The target is thioredoxin from Alteribacter: MIECSNEENLIKGIEQNKAIVYFYTPMCGTCALANRFLEMTEPLVEENITIYKSNIAFFPTISRAFKVESVPCAVFIEDGKPVEKMYAFQSVTNVYEQIRLFSNRRDTS
The binder is a nanobody, numbered sequentially, which starts as: EVQLVESGGGLVQTGDSLRLSCAASGSSAVLLLMAWFRQAPGKQRELVARVGLMGYAKYADFAKVRFTISRDTAKQTVYLQMSSLRPEDTAVYYCAVVLGLDDYWGQGTQVTVSS

The two are predicted to dock like this:
């Protein structure tokens, strides 16, 4: 996963690529677990999909544009547009299945 | 809920320029994407241009040379500068914006280019 600390760089990345933006805060137990699930699934993800790891406190503009209501949250992005959000990570298996469905998604916009 | 108000359409002659404006209201959130689409009589609606939060724009092939999209984030307003207009540019032009997973559309503004 790529740790982002600059909102401009994140916006550039998501406008050019198929991406997942994982929002978290420090000292969040459910975020730590979600992070582990993403780390375990990342080797299985297609190379054209970039996973960004973003401390939400540093991304007030883009998190509001995505309507992120709580953390942890994964926002699935195709061609600069959010197509899905995930708050309930649940398990490594569930995270993998959601990423796989995203990988196979048709561009409808 | 986002409301969109388009303006700037009208009847012009071939070779003229027009500037379309679209103001968004009803949301305190920042709009991720702002775009212009058009629909000519008997044709499907098609993207003209779109612009993201940092001003990066994408254009349909027919628009790349003659049209410029821009946005004023403080005013929540998107613009389309159209130059060297041709009769085939005649269409209803629609403003569209993205917030979260939702798309919002304006009612459209007519642009008519006479030969």

Every structure here is a computed model, and the effect of each sequence change is inferred from how a structure predictor rates the interface, not from a measurement.

## Mutant 1: V98P and D102T

Both edits fall in the binder's CDR3 loop. V98 rests on the target's K81, while D102 has no steady partner. What's the predicted binding outcome of V98P with D102T?

A reduction, and a large one, so the parent sequence stays as it is. The model can't place this mutant reliably, so there are no new contacts to read. Proline stiffens a loop, which may contribute, but the two edits aren't separated.

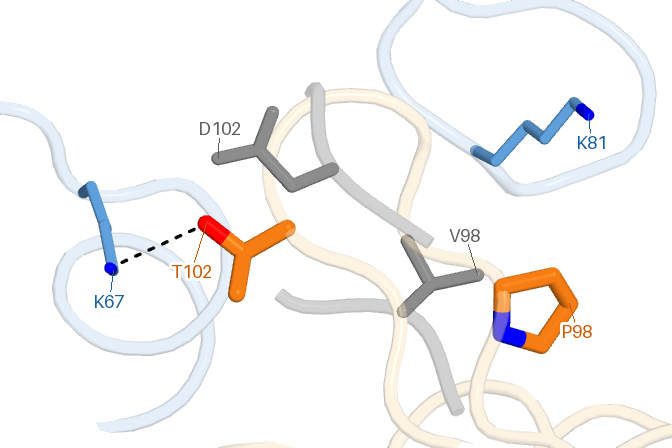
V98P and D102T near target K67 and K81, with the old side chains gray, the new ones orange and the target blue. Here and below, any dashes link polar atoms that lie close in one sampled model; only those that persist from model to model count as bonds in the text.

## Mutant 2: G52Y and K58Q

Now to CDR2. G52 makes only slight contact with target E15. The side chain of K58 hydrogen-bonds to the backbone of E15 and forms a salt bridge with target D79. Could you kindly advise me whether G52Y plus K58Q weakens or strengthens the predicted grip of this binder on the target?

Weakens it, by a large margin, and the parent sequence is kept. Again no trustworthy placement emerges. Glutamine has no charge, so it can't keep the salt bridge with D79. That's a likely part of the loss, though the bulkier Y52 may share the blame.

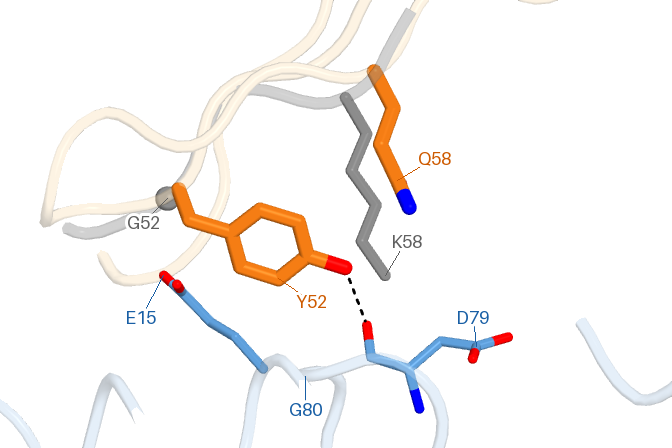
G52Y and K58Q near target E15, D79 and G80.

## Mutant 3: L33M and V98K

L33 in CDR1 and V98 in CDR3 both rest on the target's K81. Can the L33M, V98K variant out-bind the parent sequence in the predictions?

Yes, it can, by a plain margin, and it becomes the new parent sequence. M33 now sits against target G80, and K98 lies along K81 and P82. Elsewhere, binder L32 gains I62 but gives up P82, and binder D103 loses its salt bridge with K81. A second positive charge beside K81 isn't an obvious benefit, so the contacts don't really explain the gain.

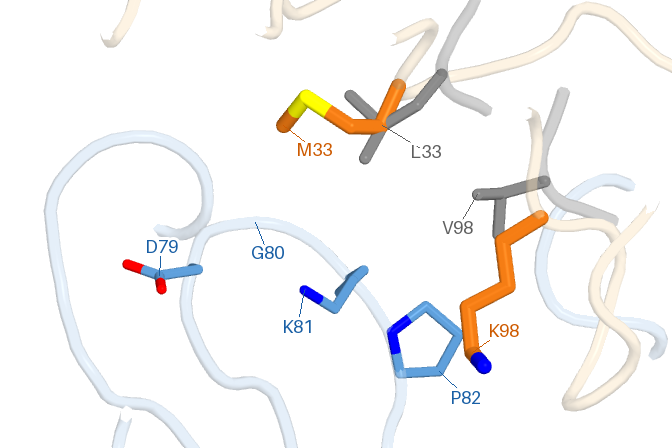
L33M and V98K near target D79, G80, K81 and P82.

## Mutant 4: A29S and Y56N

In CDR1, A29 touches target R64. In CDR2, Y56 lies against target E15 and Q16, and its backbone hydrogen-bonds to E15. Is A29S with Y56N tolerated without loss of predicted affinity?

No, some affinity is predicted to be lost, and the parent sequence is unchanged. S29 has no steady contact, while N56 keeps a hydrogen bond to E15 but no longer reaches Q16. Serine is more polar than alanine and lets go of R64, which may matter. Neither edit is tested alone.

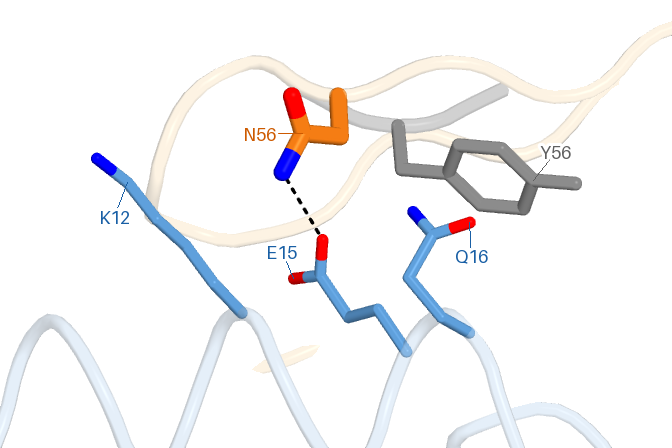
Y56N near target K12, E15 and Q16.

## Mutant 5: L32M, R50I and L99W

Three edits, one per loop. L32 (CDR1) covers target I62, A65 and F66. R50 (CDR2) forms a salt bridge with target D79, and L99 (CDR3) touches target A65 and K67. What's the predicted binding outcome of L32M, R50I and L99W together?

A large reduction, and the edits are dropped. The mutant has no dependable pose, so its contacts can't be compared. Isoleucine is uncharged and can't pair with D79, which is one likely cause among three candidates.

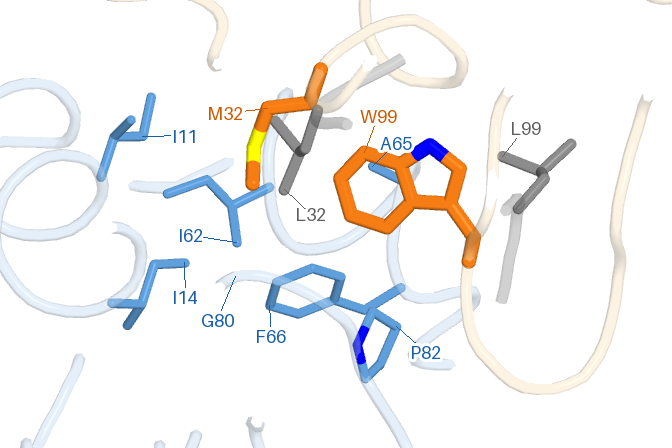
L32M and L99W near target I11, I14, I62, A65, F66, G80 and P82.

## Mutant 6: R50Y, K98I and G100F

R50 still pairs with target D79, and K98 lies on target K81 and P82. G100, also in CDR3, joins its backbone to that of target A65 through a hydrogen bond. Could you kindly advise me whether these three edits weaken or strengthen the predicted grip?

They weaken it greatly, and the parent sequence carries on. The modelled position is too uncertain to interpret. Phenylalanine puts a large side chain where glycine has none, so crowding near A65 is a reasonable suspicion. The lost charge at position 50 is another.

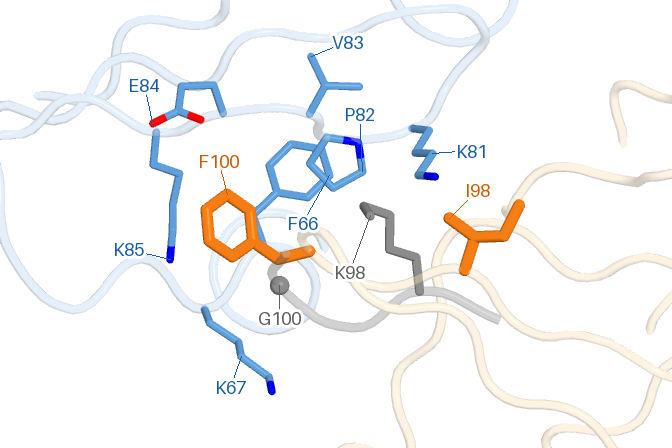
G100F and K98I near target F66, K67, K81, P82, V83, E84 and K85.

## Mutant 7: A29Y and G55K

A29 sits against target R64, and G55 in CDR2 only just meets target E15. Can the A29Y, G55K variant out-bind the parent sequence in the predictions?

No, it falls far short, and the parent sequence remains. No new contacts can be read with confidence. Tyrosine is much larger than alanine and may not fit beside R64. G55K can't be ruled out as the cause, even though a lysine near acidic E15 sounds attractive.

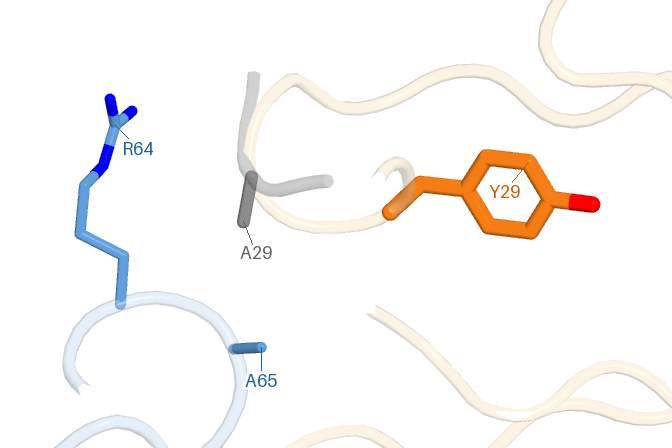
A29Y near target R64 and A65, with the variant laid onto the earlier design's pose.

## Mutant 8: R50T and L101Q

R50 holds its salt bridge with target D79. L101, in CDR3, spreads over target P82, V83, E84 and K85. Is R50T with L101Q tolerated without loss of predicted affinity?

No, the predicted loss is large, and neither edit is kept. The model doesn't settle on a pose. Polar glutamine probably suits P82 and V83 less well than greasy leucine does, but threonine also removes the charge facing D79, and the pair isn't split.

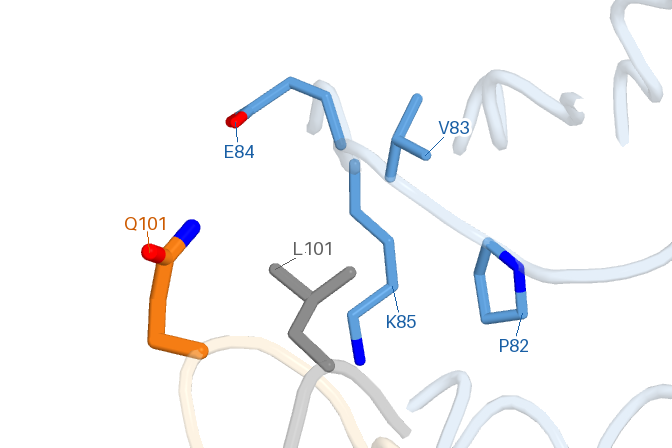
L101Q near target P82, V83, E84 and K85, with the variant laid onto the earlier design's pose.

## Mutant 9: S28Q and M54Y

S28 (CDR1) lies at the edge of target R64. M54 (CDR2) covers target E8, I11, K12 and E15, and its backbone hydrogen-bonds to E15. What's the predicted binding outcome of S28Q with M54Y?

An improvement, of plain size, so both edits enter the parent sequence. Q28 has no steady contact. Y54 stays on E8, I11 and K12 but gives up E15, while the R50 side chain gains a hydrogen bond to the backbone of target D79. A broad aromatic ring may suit the surface around I11, though S28Q hasn't been separated from it.

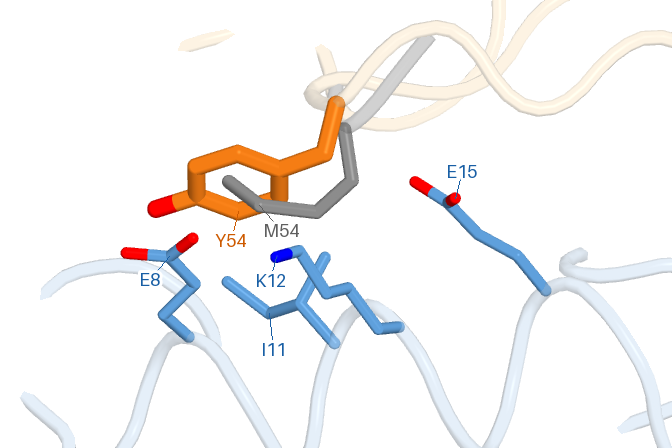
M54Y near target E8, I11, K12 and E15.

## Mutant 10: Y56G and K98P

Y56 rests on target E15 and Q16, and K98 on target K81 and P82. Could you kindly advise me whether Y56G plus K98P weakens or strengthens the predicted grip?

Weakens it, heavily, so the parent sequence holds. There's no reliable pose to inspect. Proline's stiffness at position 98 may be to blame, as it may be in mutant 1, but here Y56G changes at the same time.

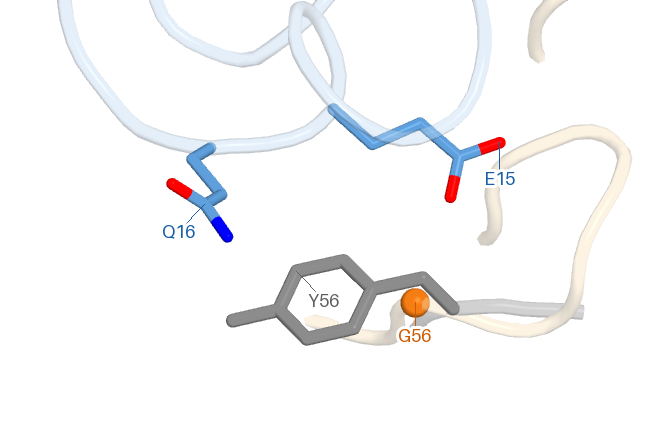
Y56G near target E15 and Q16.

## Mutant 11: M33L, Y56G and K98F

M33 touches target G80, Y56 covers target E15 and Q16, and K98 lies on target K81 and P82. Can this triple variant out-bind the parent sequence in the predictions?

Yes, it can, plainly, and it becomes the parent sequence. L33 and F98 both rest on K81, while G56 hardly meets E15. The R50 side chain leaves D79 and hydrogen-bonds to the backbone of E15, and Q28's backbone now bonds to target R64. An aromatic ring can lie against lysine without repelling its charge, a likely help at position 98. The three edits still share the credit.

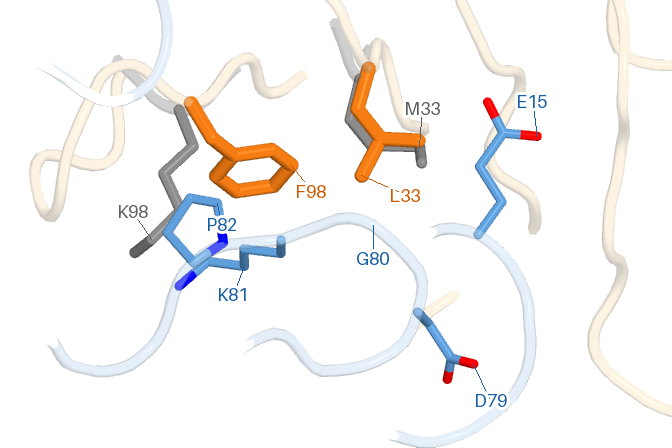
M33L and K98F near target E15, D79, G80, K81 and P82.

## Mutant 12: G52F, Y54W and D103Q

G52 barely meets target E15, Y54 covers target E8, I11 and K12, and D103 in CDR3 forms a salt bridge with target K81. Is this trio tolerated without loss of predicted affinity?

No, affinity is predicted to drop, and the parent sequence stays. F52 reaches I11, E15 and G80, and W54 spreads over E7, E8, I11, T61 and I62, so contact actually grows there. But uncharged Q103 can't keep the salt bridge with K81, which may outweigh the added surface.

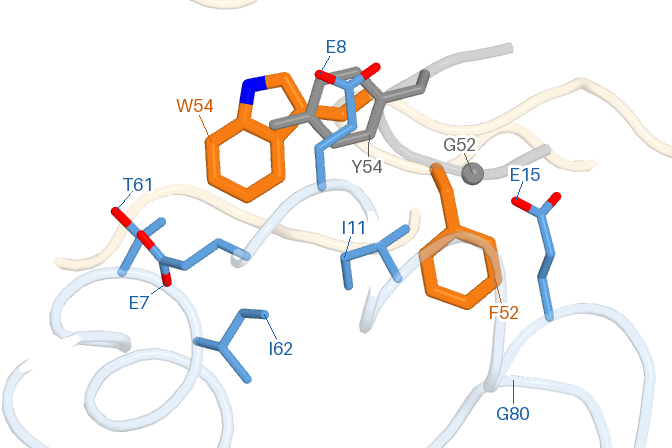
Y54W and G52F near target E7, E8, I11, E15, T61, I62 and G80.

## Mutant 13: L53I and L101I

L53 (CDR2) sits on target I11, and L101 on target P82, V83, E84 and K85. What's the predicted binding outcome of L53I with L101I?

A large reduction, and the parent sequence is retained. I53 leaves I11, though its backbone bonds to E15. I101 shifts to F66, K67 and P82, losing V83, E84 and K85. Isoleucine is about as greasy as leucine, so shape probably matters more than polarity here.

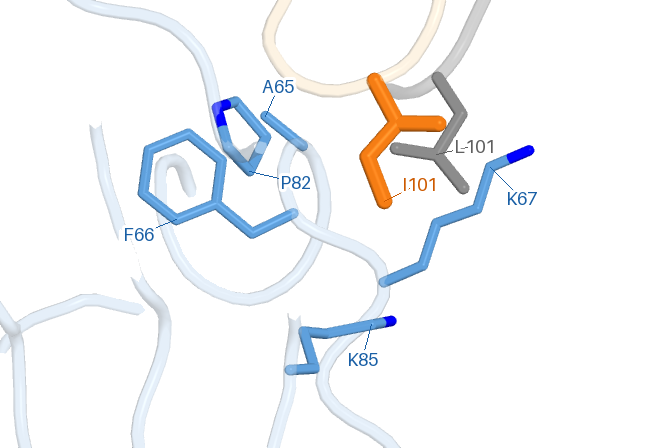
L101I near target A65, F66, K67, P82 and K85, with the old binder laid onto the new pose.

## Mutant 14: F98I and G100N

F98 rests on target K81, and G100 shares a backbone-to-backbone hydrogen bond with target A65. Could you kindly advise me whether F98I plus G100N weakens or strengthens the predicted grip?

Weakens it, by a large margin, so the parent sequence stands. Yet I98 touches both K81 and P82, and N100 keeps the A65 bond while adding K67 and a hydrogen bond to K85. Binder D102 does lose its salt bridge with target K67, but the contacts don't account for so big a drop.

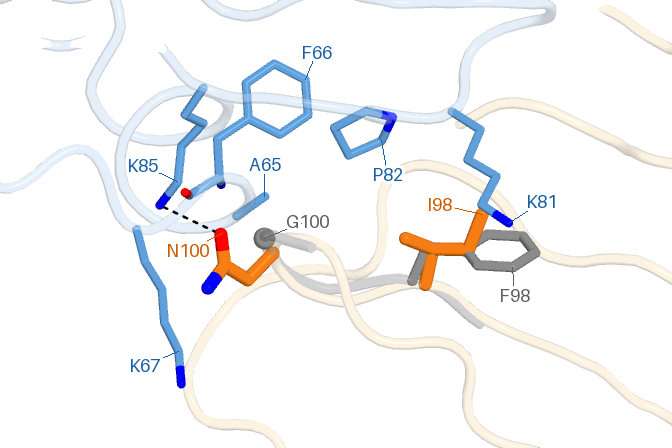
G100N and F98I near target A65, F66, K67, K81, P82 and K85.

## Mutant 15: L32Y and F98Q

L32 covers target I11, I62, A65 and F66, while F98 rests on target K81. Can the L32Y, F98Q variant out-bind the parent sequence in the predictions?

No, it falls short, and isn't carried forward. Y32 loses I11 and A65 but hydrogen-bonds to the backbone of G80, and Q98 does the same to the backbone of P82. More polar side chains may be a poor trade on this greasy surface, even with new hydrogen bonds.

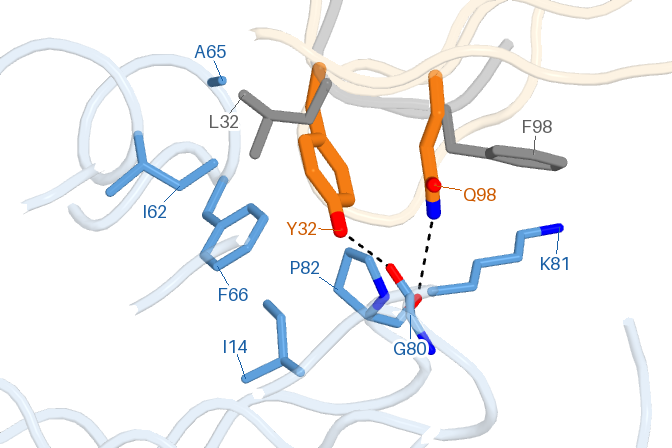
L32Y and F98Q near target I14, I62, A65, F66, G80, K81 and P82.

## Mutant 16: G56Y and L101P

G56 hardly meets target E15, and L101 covers target P82, V83, E84 and K85. Is G56Y with L101P tolerated without loss of predicted affinity?

No, much affinity is predicted to be lost, and the parent sequence remains. Y56 regains E15 and Q16, but P101 touches only K85. Proline is smaller than leucine, and the lost cover over P82 and V83 probably hurts.

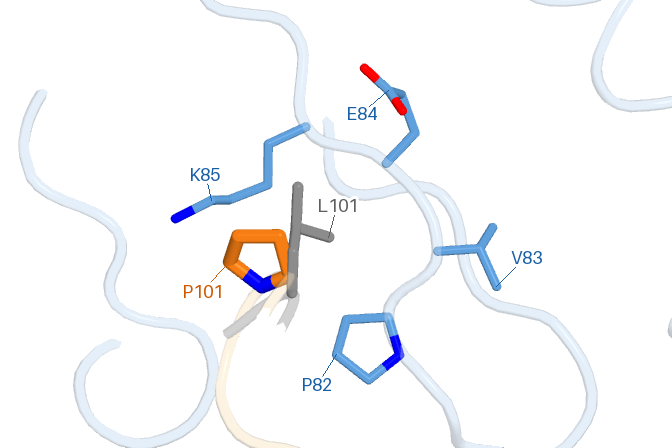
L101P near target P82, V83, E84 and K85.

## Mutant 17: L32V and L99I

L32 covers target I11, I62, A65 and F66, and L99 touches target A65. What's the predicted binding outcome of L32V with L99I?

No meaningful shift, so the parent sequence is kept. V32 holds only A65, and I99 moves to K67. Both replacements stay greasy, which may be why they're tolerated, though the thinner contact at position 32 would suggest a loss.

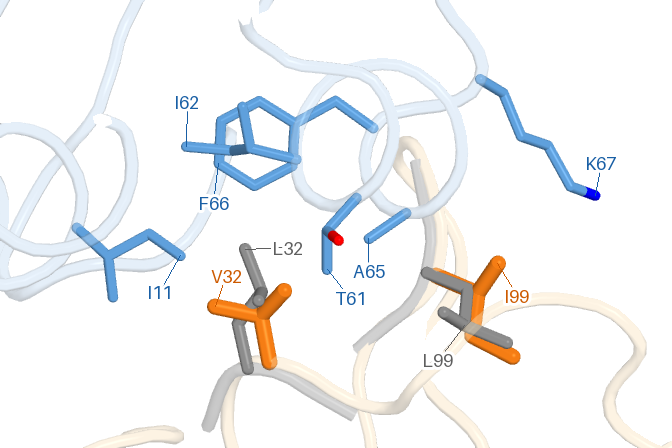
L32V and L99I near target I11, T61, I62, A65, F66 and K67.

## Mutant 18: L33Y and D102E

L33 rests on target K81, and D102 forms a salt bridge with target K67. Could you kindly advise me whether L33Y plus D102E weakens or strengthens the predicted grip?

Weakens it, by a wide margin, and the parent sequence is unchanged. Y33 turns to E15 and G80, with a hydrogen bond to E15. E102 finds no steady partner, and binder L53 leaves I11. Glutamate has aspartate's charge but is longer, so size may be what costs it the salt bridge.

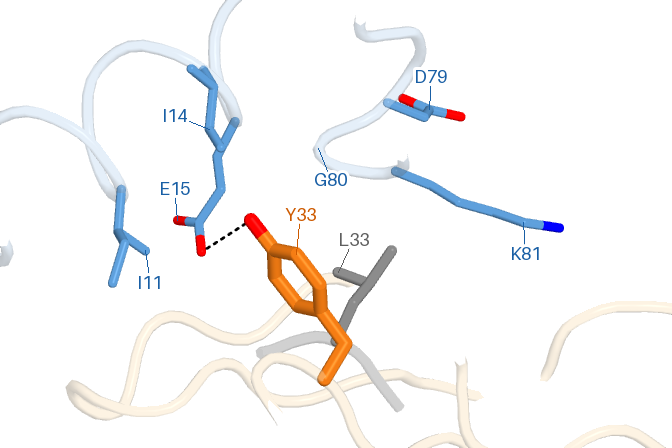
L33Y near target I11, I14, E15, D79, G80 and K81.

## What this target wants from a binder

The best design is the parent sequence set by mutant 11. It differs from the start by S28Q, M54Y, Y56G and V98F, and is predicted to bind far better: EVQLVESGGGLVQTGDSLRLSCAASGSQAVLLLMAWFRQAPGKQRELVARVGLYGGAKYADFAKVRFTISRDTAKQTVYLQMSSLRPEDTAVYYCAVFLGLDDYWGQGTQVTVSS

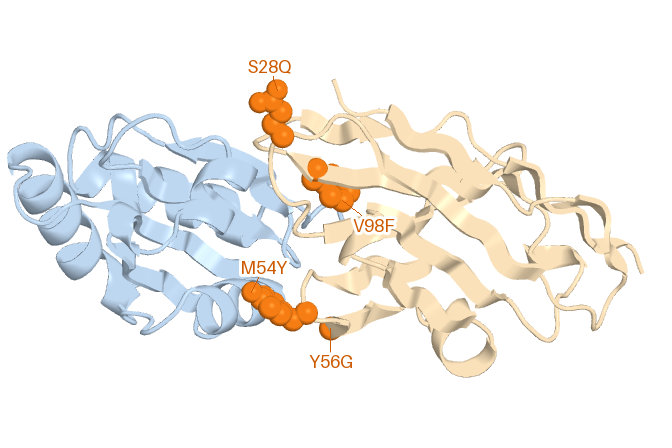
The whole final complex, with the target pale blue, the binder pale orange and the changed side chains as orange spheres.

The predictions favor a greasy center with charged partners around it. L101 is the clearest greasy position: glutamine, isoleucine and proline each come with a large loss, always alongside another edit. Positions 32 and 99 look more forgiving, since valine and isoleucine together cost nothing. At 33, leucine and methionine both appear in improved mutants, while tyrosine appears in a poor one.

Position 98 faces K81 and seems to favor phenylalanine, with proline, isoleucine and glutamine all found in losing mutants. At 54, tyrosine is the best seen so far. Position 56 needs no large side chain, as glycine serves in the best design.

Charge matters too. R50 pairs with acidic D79 or E15, and every mutant that removes its charge falls far behind. K58 pairs with D79, D102 with K67 and D103 with K81, and the predictions favor keeping all three. They also favor leaving G100 small and A29 unchanged, and avoiding proline at 98 or 101. Most of these edits were made in company, so each lesson is a strong hint, not a proof.